Reading a Minibinder Interface, One Substitution at a Time

Target, inducible metalloproteinase inhibitor protein-like from Ostrinia (possibly one domain of it): MAVQFKFLVVLVLVFYANSASCDESPCPDGETLSSCAPVGCDAEYCPLSEYAPQTCPESIECLPGCVCGFNRHRDRITDECILTADCPPFPCEGPNENYDACPPVCPGETCTDFLNNSTCPKYHIGIVVPCKPACRCDKGYNRDPTGICVNSAECTL
Starting minibinder, 67 residues: DDPDTPYVVRIEPFDEDYYIVRIYDKENGNEVAAKKVDKDDPDELREFLKEYGFDDRDVDIVEFFAN

Backbone model:
């Protein structure tokens, strides 16, 4: 009994030590360890549509884990971090708009933005905003208050 | 008026209600902190960023890009 228990404990410890060796290894190539990874969140993955709700497991706290680098999402088939620009494009359903993997962060494309000649805010810190794939109004079009891309000449406040 | 802080701020989505703010050391590129922030709780973001020397203008800019 004691000898068999001792062998079982040793086997478990050896297996645990091998798992602990994995803890000493960094993340897979192309990923970095973070104190707050979106583990299992849909937001890690290439977006399937512009309007699908982003979902995450019901964890309230983020967990330590591996994250994709800047401007990367996980491929839904391979689970590898790929460039966001290489994600499959999702369809755009509105008129006069098309998929853009990395649209400008600012200014916005509303008719209000167009009529006011809106610009990007000036900021005095280093901010890095990753690409957010979206449907972008075609050149010469702006979004009216209902979200439809209309000819810029038709914009009203 | 001095744009040169020791940190870079990265903003990432989490879900409909939260986003993640990551703070990196400019010189070595290492993550120094990260926090899941409620989109409806700007005080949470403000308190987090204040720990790293950011002010209310910085908070407003981060919120602008997070939404």
């Amino acid at each position: 009994m004691a000898v068999q228990f001792k062998f079982l404990v040793v086997l478990v410890l050896v297996f645990y030590a091998n798992s602990a060796s994995c803890d000493e290894s960094p993340c897979p190539d192309g990923e970095t360890l973070s104190s707050c990874a979106p583990v299992g969140c849909d937001a890690e993955y290439c977006p399937l549509s512009e309007y699908a709700p982003q979902t995450c497991p019901e964890s309230i706290e983020c967990l330590p884990g591996c994250v994709c680098g800047f401007n990367r999402h996980r491929d839904r088939i391979t689970d590898e971090c790929i460039l966001t620009a290489d994600c499959p494009p999702f369809p755009c359903e509105g008129p006069n708009e098309n998929y853009d993997a990395c649209p400008p962060v600012c200014p916005g494309e509303t008719c209000t933005d167009f009529l006011n000649n809106s610009t990007c805010p000036k900021y005095h810190i280093g901010i890095v905003v990753p690409c957010k794939p979206a449907c972008r109004c075609d050149k010469g079009y702006n979004r009216d208050p209902t979200g439809i891309c209309v000819n810029s000449a038709e914009c009203t406040l | 008026d001095d744009p040169d802080t020791p940190y870079v701020v990265r903003i990432e989505p989490f879900d409909e209600d939260y986003y993640i703010v990551r703070i990196y050391d400019k010189e070595n590129g290492n993550e120094v902190a990260a926090k899941k922030v409620d989109k409806d709780d700007p005080d949470e973001l403000r308190e987090f960023l204040k720990e790293y020397g950011f002010d209310d203008r910085d908070v407003d800019i981060v919120e602008f890009f997070a939404n």

Every structure and every binding outcome described here is computed, not measured in a laboratory.

The binder sits against loops of the target. In the starting model, its first strand runs beside target residues G126 and V128, and V9 and I11 pair with them backbone to backbone. On the same strand, F14 reaches the target's P38, C41 and C56. Binder helix 2 lays I61, F64 and F65 over a greasy patch that includes the target's V105, C106, P121, Y123, I127 and V129. Each candidate below changes two binder residues of the current lead, which at first is the starting design.

Problem: What do F14Y and R57E do together? F14, on strand 1, touches the target's P38, C41 and C56. R57, on helix 2, only comes near the target's H124.

Solution: Computed binding goes up, so both substitutions join the current lead. Y14 keeps all three of F14's contacts, and E57 has no lasting contact. The contacts don't explain the gain or show which substitution matters.

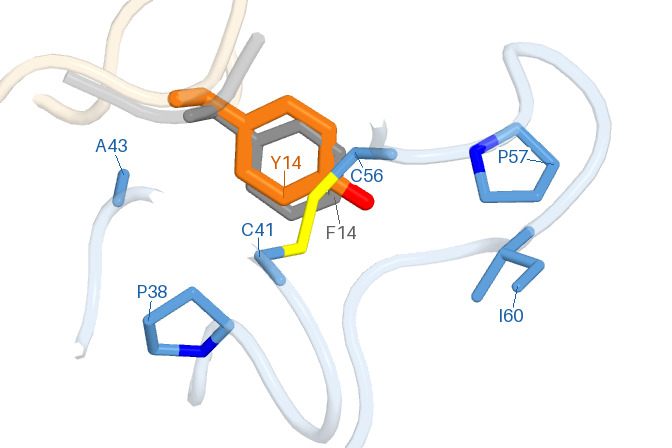
Close-up of F14Y, with the old side chain gray, the new one orange and the target's P38, C41, A43, C56, P57 and I60 blue. Each close-up shows one of several predicted models, with close polar atoms joined by dashes; the text goes by what most predictions agree on, which may be fewer bonds.

Problem: Does it matter if two residues away from the interface change? The candidate carries D2A, near the binder's start, and Y18H, on strand 2. Neither old side chain has a steady target contact.

Solution: Computed binding stays about level, and the current lead is kept. A2 comes near the target's H124 and H18 touches nothing. With so little contact at either position, a small effect is unsurprising.

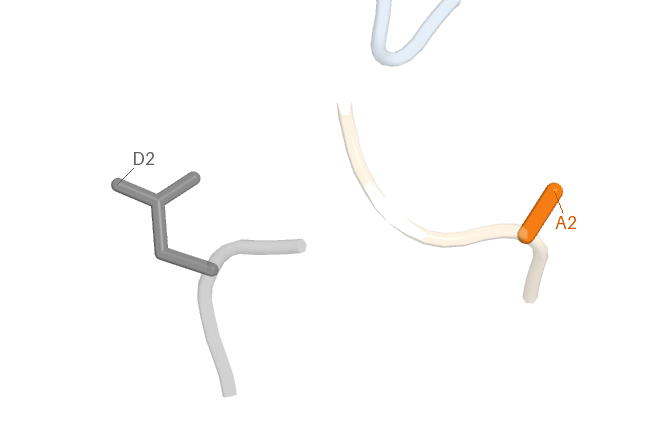
Close-up of D2A, with no target residue close enough to be drawn.

Problem: Can strand 1 carry a positive charge at position 8? V8K replaces a valine that rests on the target's V128. I20L comes with it, on strand 2, where I20 touches the target's C36 and P38.

Solution: The pair is predicted to weaken binding greatly, and the current lead stands. K8 still touches V128 and also G126, while L20 keeps both old contacts. However, I11 loses its backbone pairing with V128, and F65 loses I127. A likely reason is that a charged lysine suits greasy V128 poorly.

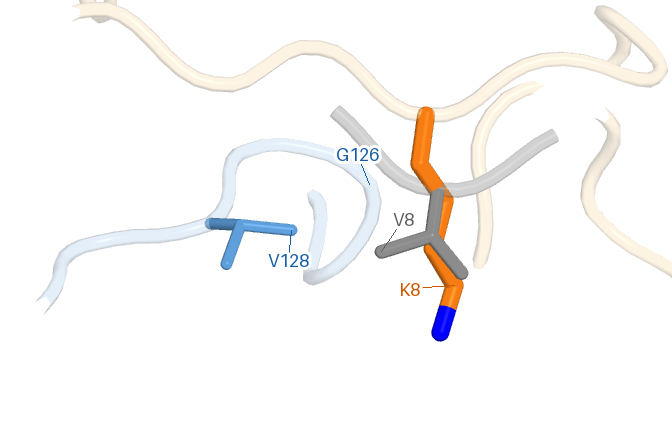
Close-up of V8K beside the target's G126 and V128.

Problem: How do two flexible methionines fare? I20M again alters the residue touching the target's C36 and P38. F65M alters a helix 2 phenylalanine that touches V105, Y123, I127 and V129 of the target.

Solution: This candidate is much less likely to bind, by the model, and is dropped. The prediction doesn't settle on a reliable binding pose, so there are no new contacts to read. Losing the aromatic ring at 65 may contribute, but I20M changed too.

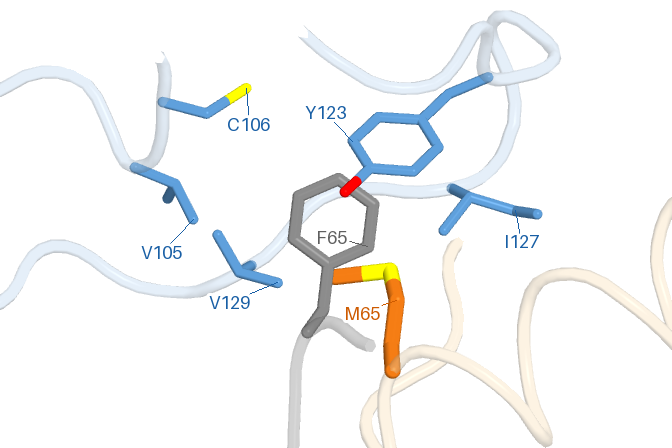
Close-up of F65M near the target's V105, C106, Y123, I127 and V129.

Problem: Would histidine serve at position 14? Y14H replaces the tyrosine touching the target's P38, C41 and C56. A34P, on strand 3, replaces an alanine lying near the target's S34, S35 and C36.

Solution: The two substitutions are predicted to destabilize the complex severely, and the current lead remains. Again the model gives no trustworthy pose. Histidine is smaller and more polar than tyrosine, which may suit this pocket less, though the proline could equally be at fault.

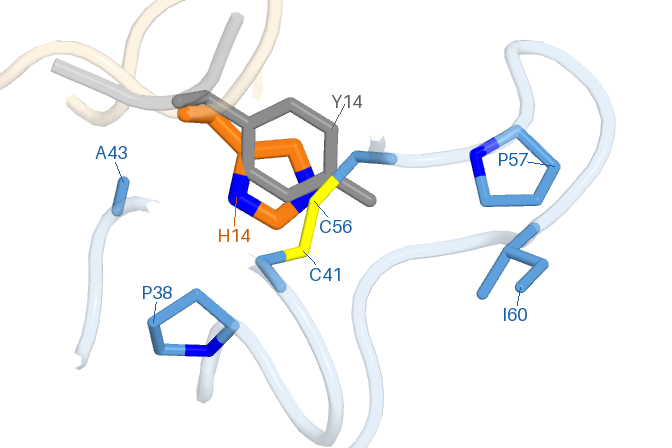
Close-up of Y14H, laid onto the earlier design's pose, with the target's P38, C41, A43, C56, P57 and I60.

Problem: What if bulk moves from one strand 1 position to its neighbour? V9Y enlarges a residue whose backbone pairs with the target's G126 and V128. R10G removes a long side chain that touches the target's F70 and P130.

Solution: Computed binding goes down, so neither substitution is kept. Y9 holds the backbone pairing and adds contact with G126 and I127, but the binder shifts: I11 loses its pairing with V128, and Y14 leaves P38 and C41. The large ring at 9 may crowd the strand, although R10G isn't separated from it.

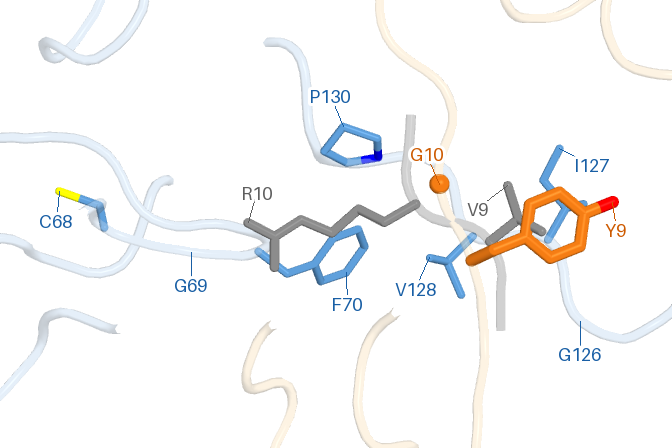
Close-up of V9Y and R10G with the target's C68, G69, F70, G126, I127, V128 and P130.

Problem: And if position 9 shrinks instead? V9A trims the same valine, which pairs through its backbone with the target's G126 and V128. D17E lengthens a loop residue that has no steady target contact.

Solution: By the model, this candidate is less likely to bind, and the current lead is unchanged. A9 keeps the backbone pairing, and nearby E16 gains a hydrogen bond to the backbone of the target's Q54. Yet F54 and D58 leave the target's I125, and F65 leaves I127. Alanine's smaller greasy surface is a possible cause.

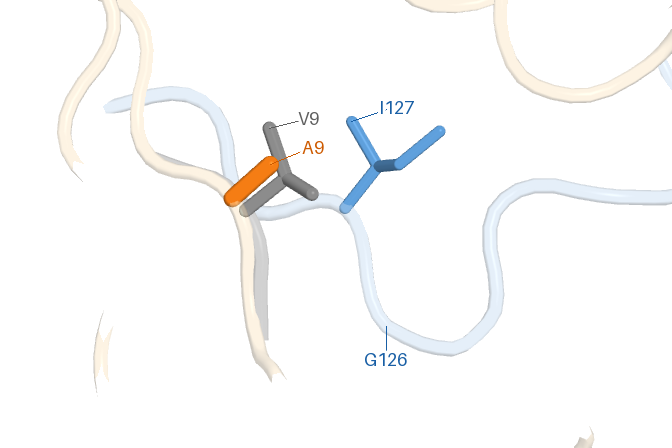
Close-up of V9A beside the target's G126 and I127.

Problem: Can position 14 take a larger ring? Y14W replaces the tyrosine on the target's P38, C41 and C56. F54Q, in a loop, replaces a phenylalanine that touches the target's I125.

Solution: Computed binding goes down sharply, and the candidate is set aside. No dependable pose emerges. Tryptophan may be too bulky at 14, but F54Q also swaps a greasy ring for a polar chain, so the blame can't be divided.

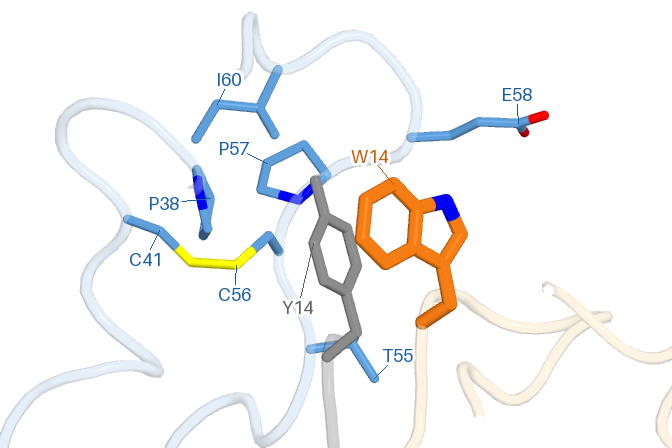
Close-up of Y14W with the target's P38, C41, T55, C56, P57, E58 and I60.

Problem: What happens when two arginines go at once? R10G removes the side chain touching the target's F70 and P130. R22H, on strand 2, replaces an arginine that hydrogen-bonds to the target's S34 and to the backbone of C36.

Solution: The pair is predicted to strengthen binding, and both substitutions enter the current lead. G10 merely approaches F70 and V128, while H22 keeps the bond to S34. Elsewhere D2 reaches the target's H124, V8 reaches G126 and I11 reaches V129. These new contacts may offset the lost ones, but the two changes aren't separated.

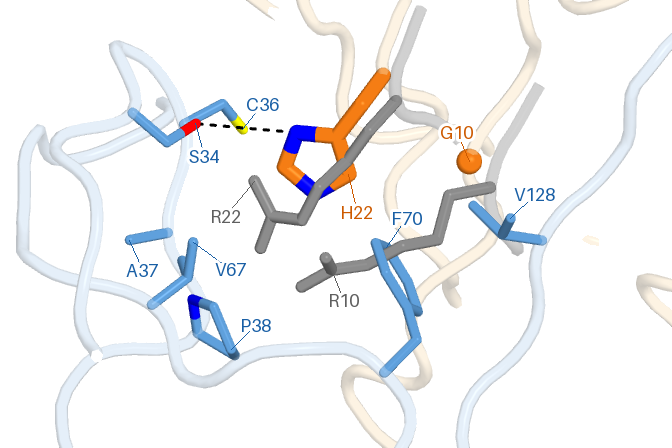
Close-up of R22H and R10G with the target's S34, C36, A37, P38, V67, F70 and V128.

Problem: Is a greasy side chain useful at position 36? K36L, on strand 3, replaces a lysine that hydrogen-bonds to the backbone of the target's S59. D15N, in a loop, replaces an aspartate resting on the target's C56.

Solution: The complex is predicted to be strongly destabilized, so the current lead holds. L36 touches the target's C36, I60 and C62, but its side chain can't form a hydrogen bond like lysine's. N15 stays only loosely near Q54 and C56. The lost hydrogen bond may matter, with D15N as a second suspect.

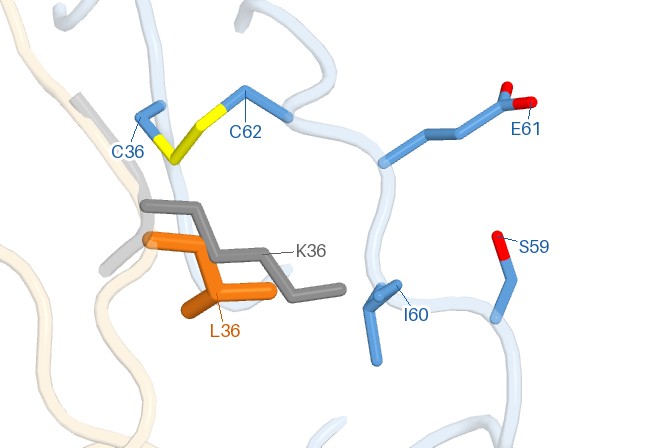
Close-up of K36L with the target's C36, S59, I60, E61 and C62.

Problem: Would a bigger ring fill the helix 2 patch better? F65W replaces the phenylalanine on the target's V105, Y123, I127 and V129. E31N replaces a loop glutamate that hydrogen-bonds to the target's S34 and S35.

Solution: This candidate is far less likely to bind, by the model, and isn't carried forward. The predicted pose is unreliable. Tryptophan's extra size may not fit the patch, while E31N also removes a negative charge, and nothing here tells the two effects apart.

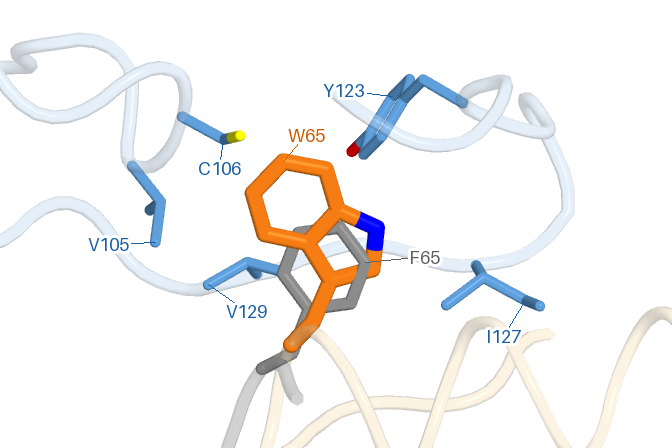
Close-up of F65W with the target's V105, C106, Y123, I127 and V129.

Problem: Does a gentler change at 65 work? F65Y adds just a hydroxyl to the ring on the target's V105, Y123, I127 and V129. D15N returns beside it, altering the aspartate on C56.

Solution: Computed binding falls a long way, and the current lead survives. Y65 keeps V105, Y123 and V129 but loses I127, and D2, I11 and P13 also lose target contacts. A polar hydroxyl may be unwelcome in so greasy a patch, though D15N may share the effect.

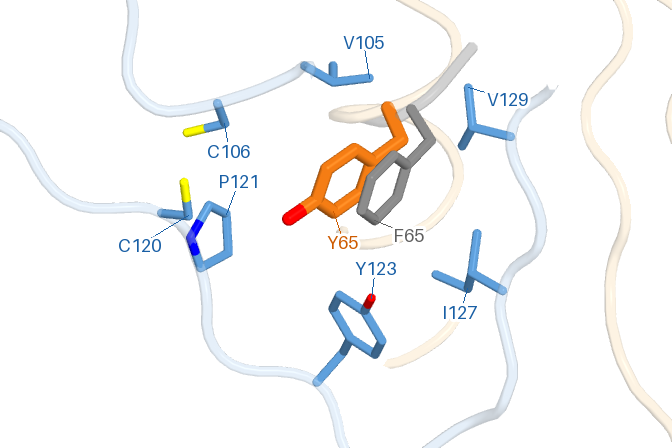
Close-up of F65Y with the target's V105, C106, C120, P121, Y123, I127 and V129.

Problem: How does F65Y behave with V8K instead? F65 has the same four target contacts as before, and V8 now touches the target's G126 and V128.

Solution: Together they are predicted to weaken binding by a wide margin, and both are rejected. The pose shifts, leaving K8 on G126 alone and Y65 on V105 alone. Both substitutions put polar groups among greasy target residues, a plausible shared weakness.

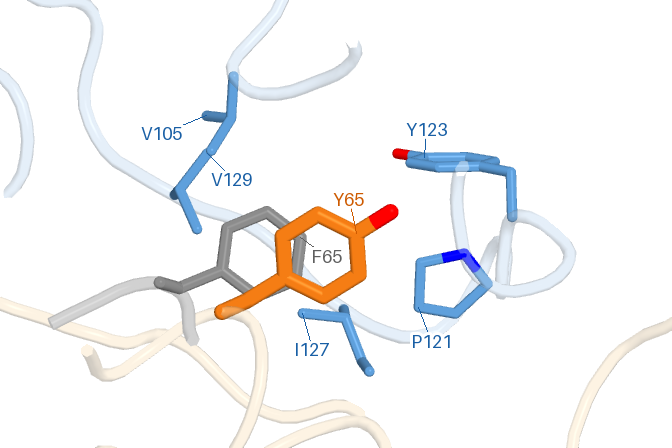
Close-up of F65Y with the target's V105, P121, Y123, I127 and V129.

Problem: Can positions 8 and 15 accept small or neutral polar residues? V8T changes the valine on the target's G126 and V128. D15Q changes the loop aspartate on C56.

Solution: Computed binding rises, and both substitutions join the current lead. T8 keeps both of valine's contacts. Q15 forms a backbone hydrogen bond to the target's T55 and rests on E58. Losing aspartate's negative charge near acidic E58 may help, but D15N did that too in poorer candidates, so charge alone isn't a full account.

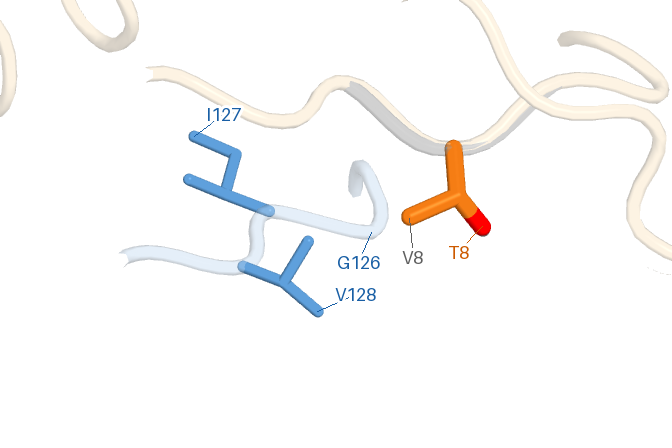
Close-up of V8T with the target's G126, I127 and V128.

Problem: Is a longer greasy chain an option at position 8? T8M replaces the threonine on the target's G126 and V128. P3D, near the binder's start, replaces a proline with no steady target contact.

Solution: The model predicts a much less stable complex, and the current lead stays. M8 keeps G126 but loses V128, while D3 only nears H124 and I125. Methionine's longer, flexible chain may fit less well here, though P3D isn't excluded as a cause.

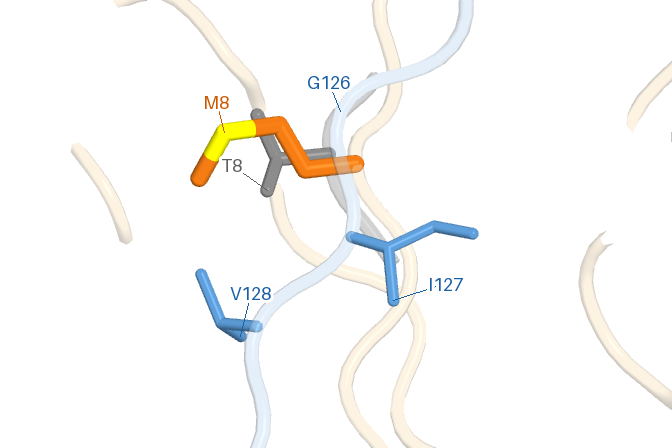
Close-up of T8M with the target's G126, I127 and V128.

Problem: What does a flexible chain do at position 14? Y14M replaces a tyrosine that, in the current lead, only approaches the target's T55. P3I replaces the proline that makes no steady contact.

Solution: Computed binding drops steeply, so neither change is adopted. M14 actually gains contact with the target's P38, C41, A43 and C56, but the pose shifts, I11 loses its backbone pairing with V128, and E12 leaves F70 and P130. More contact at one position may not repay losses along the strand.

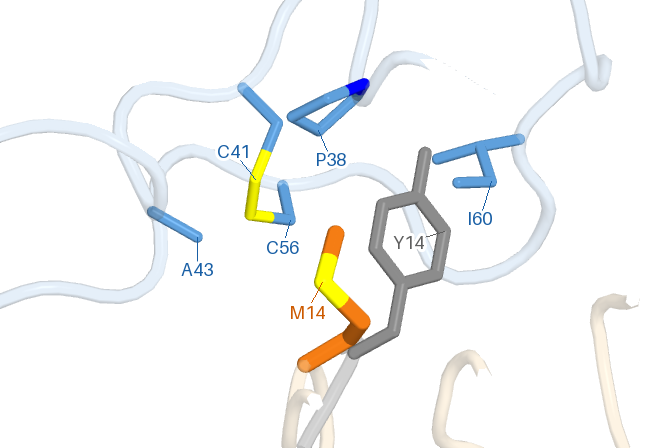
Close-up of Y14M with the target's P38, C41, A43, C56 and I60.

Problem: Do length at 12 and charge at 15 matter? E12D shortens a strand 1 glutamate that touches the target's F70 and P130. Q15R replaces the glutamine that bonds to T55 through its backbone and rests on E58.

Solution: The candidate is predicted to bind far more weakly, and the current lead is retained. D12 loses its steady contacts, perhaps because its chain is shorter. R15 touches C56 and E58 and hydrogen-bonds to the backbone of C56, so an opposite charge beside E58 isn't enough to rescue the pair.

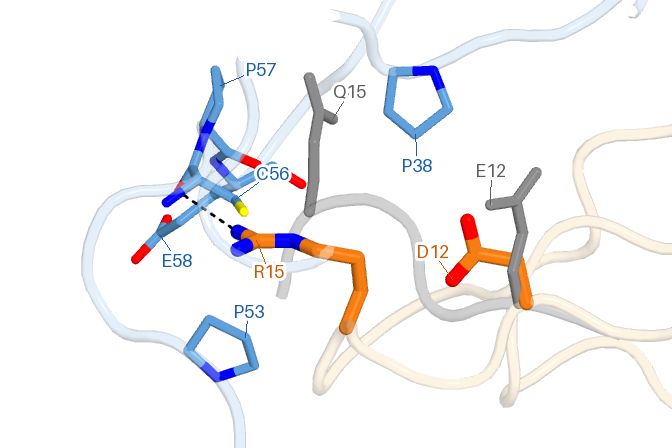
Close-up of Q15R and E12D with the target's P38, P53, C56, P57 and E58.

The overall best is therefore the candidate that added V8T and D15Q to F14Y, R57E, R10G and R22H. It is predicted to bind far better than the starting design.

Final design: DDPDTPYTVGIEPYQEDYYIVHIYDKENGNEVAAKKVDKDDPDELREFLKEYGFDDEDVDIVEFFAN

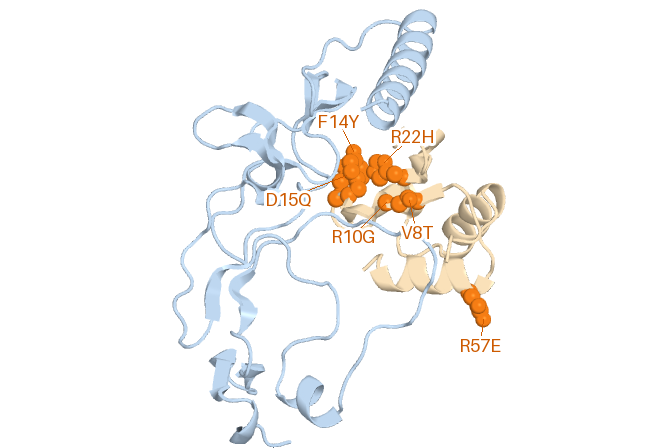
The whole final complex, with the target pale blue, the binder pale orange and the side chains that differ from the start shown as orange spheres.

What does this target want from a binder? The predictions favor a first strand that pairs with the backbone of the target's G126 and V128 through V9 and I11. Position 9 looks best as a mid-sized valine, since tyrosine and alanine both came with weaker predictions. Position 8 accepts valine or threonine, and candidates with lysine or methionine there fared badly. Position 12 favors glutamate, which reaches the target's F70 and P130.

On helix 2, F65 is the clearest residue to leave alone: methionine, tryptophan and tyrosine all appeared in much weaker candidates. Its neighbours I61 and F64 also cover the greasy patch but were never varied. Position 14 favors phenylalanine or tyrosine over histidine, tryptophan or methionine. Position 15 does well as glutamine beside T55 and E58, while asparagine and arginine appeared only in poor candidates. Glycine at 10 and histidine at 22 are accepted together, and lysine at 36 is best kept.

The predictions advise against charge or extra polarity facing the greasy patch, and against changes that disturb the strand pairing. Since substitutions always came in pairs, each of these lessons is a lead to test singly, not a settled rule.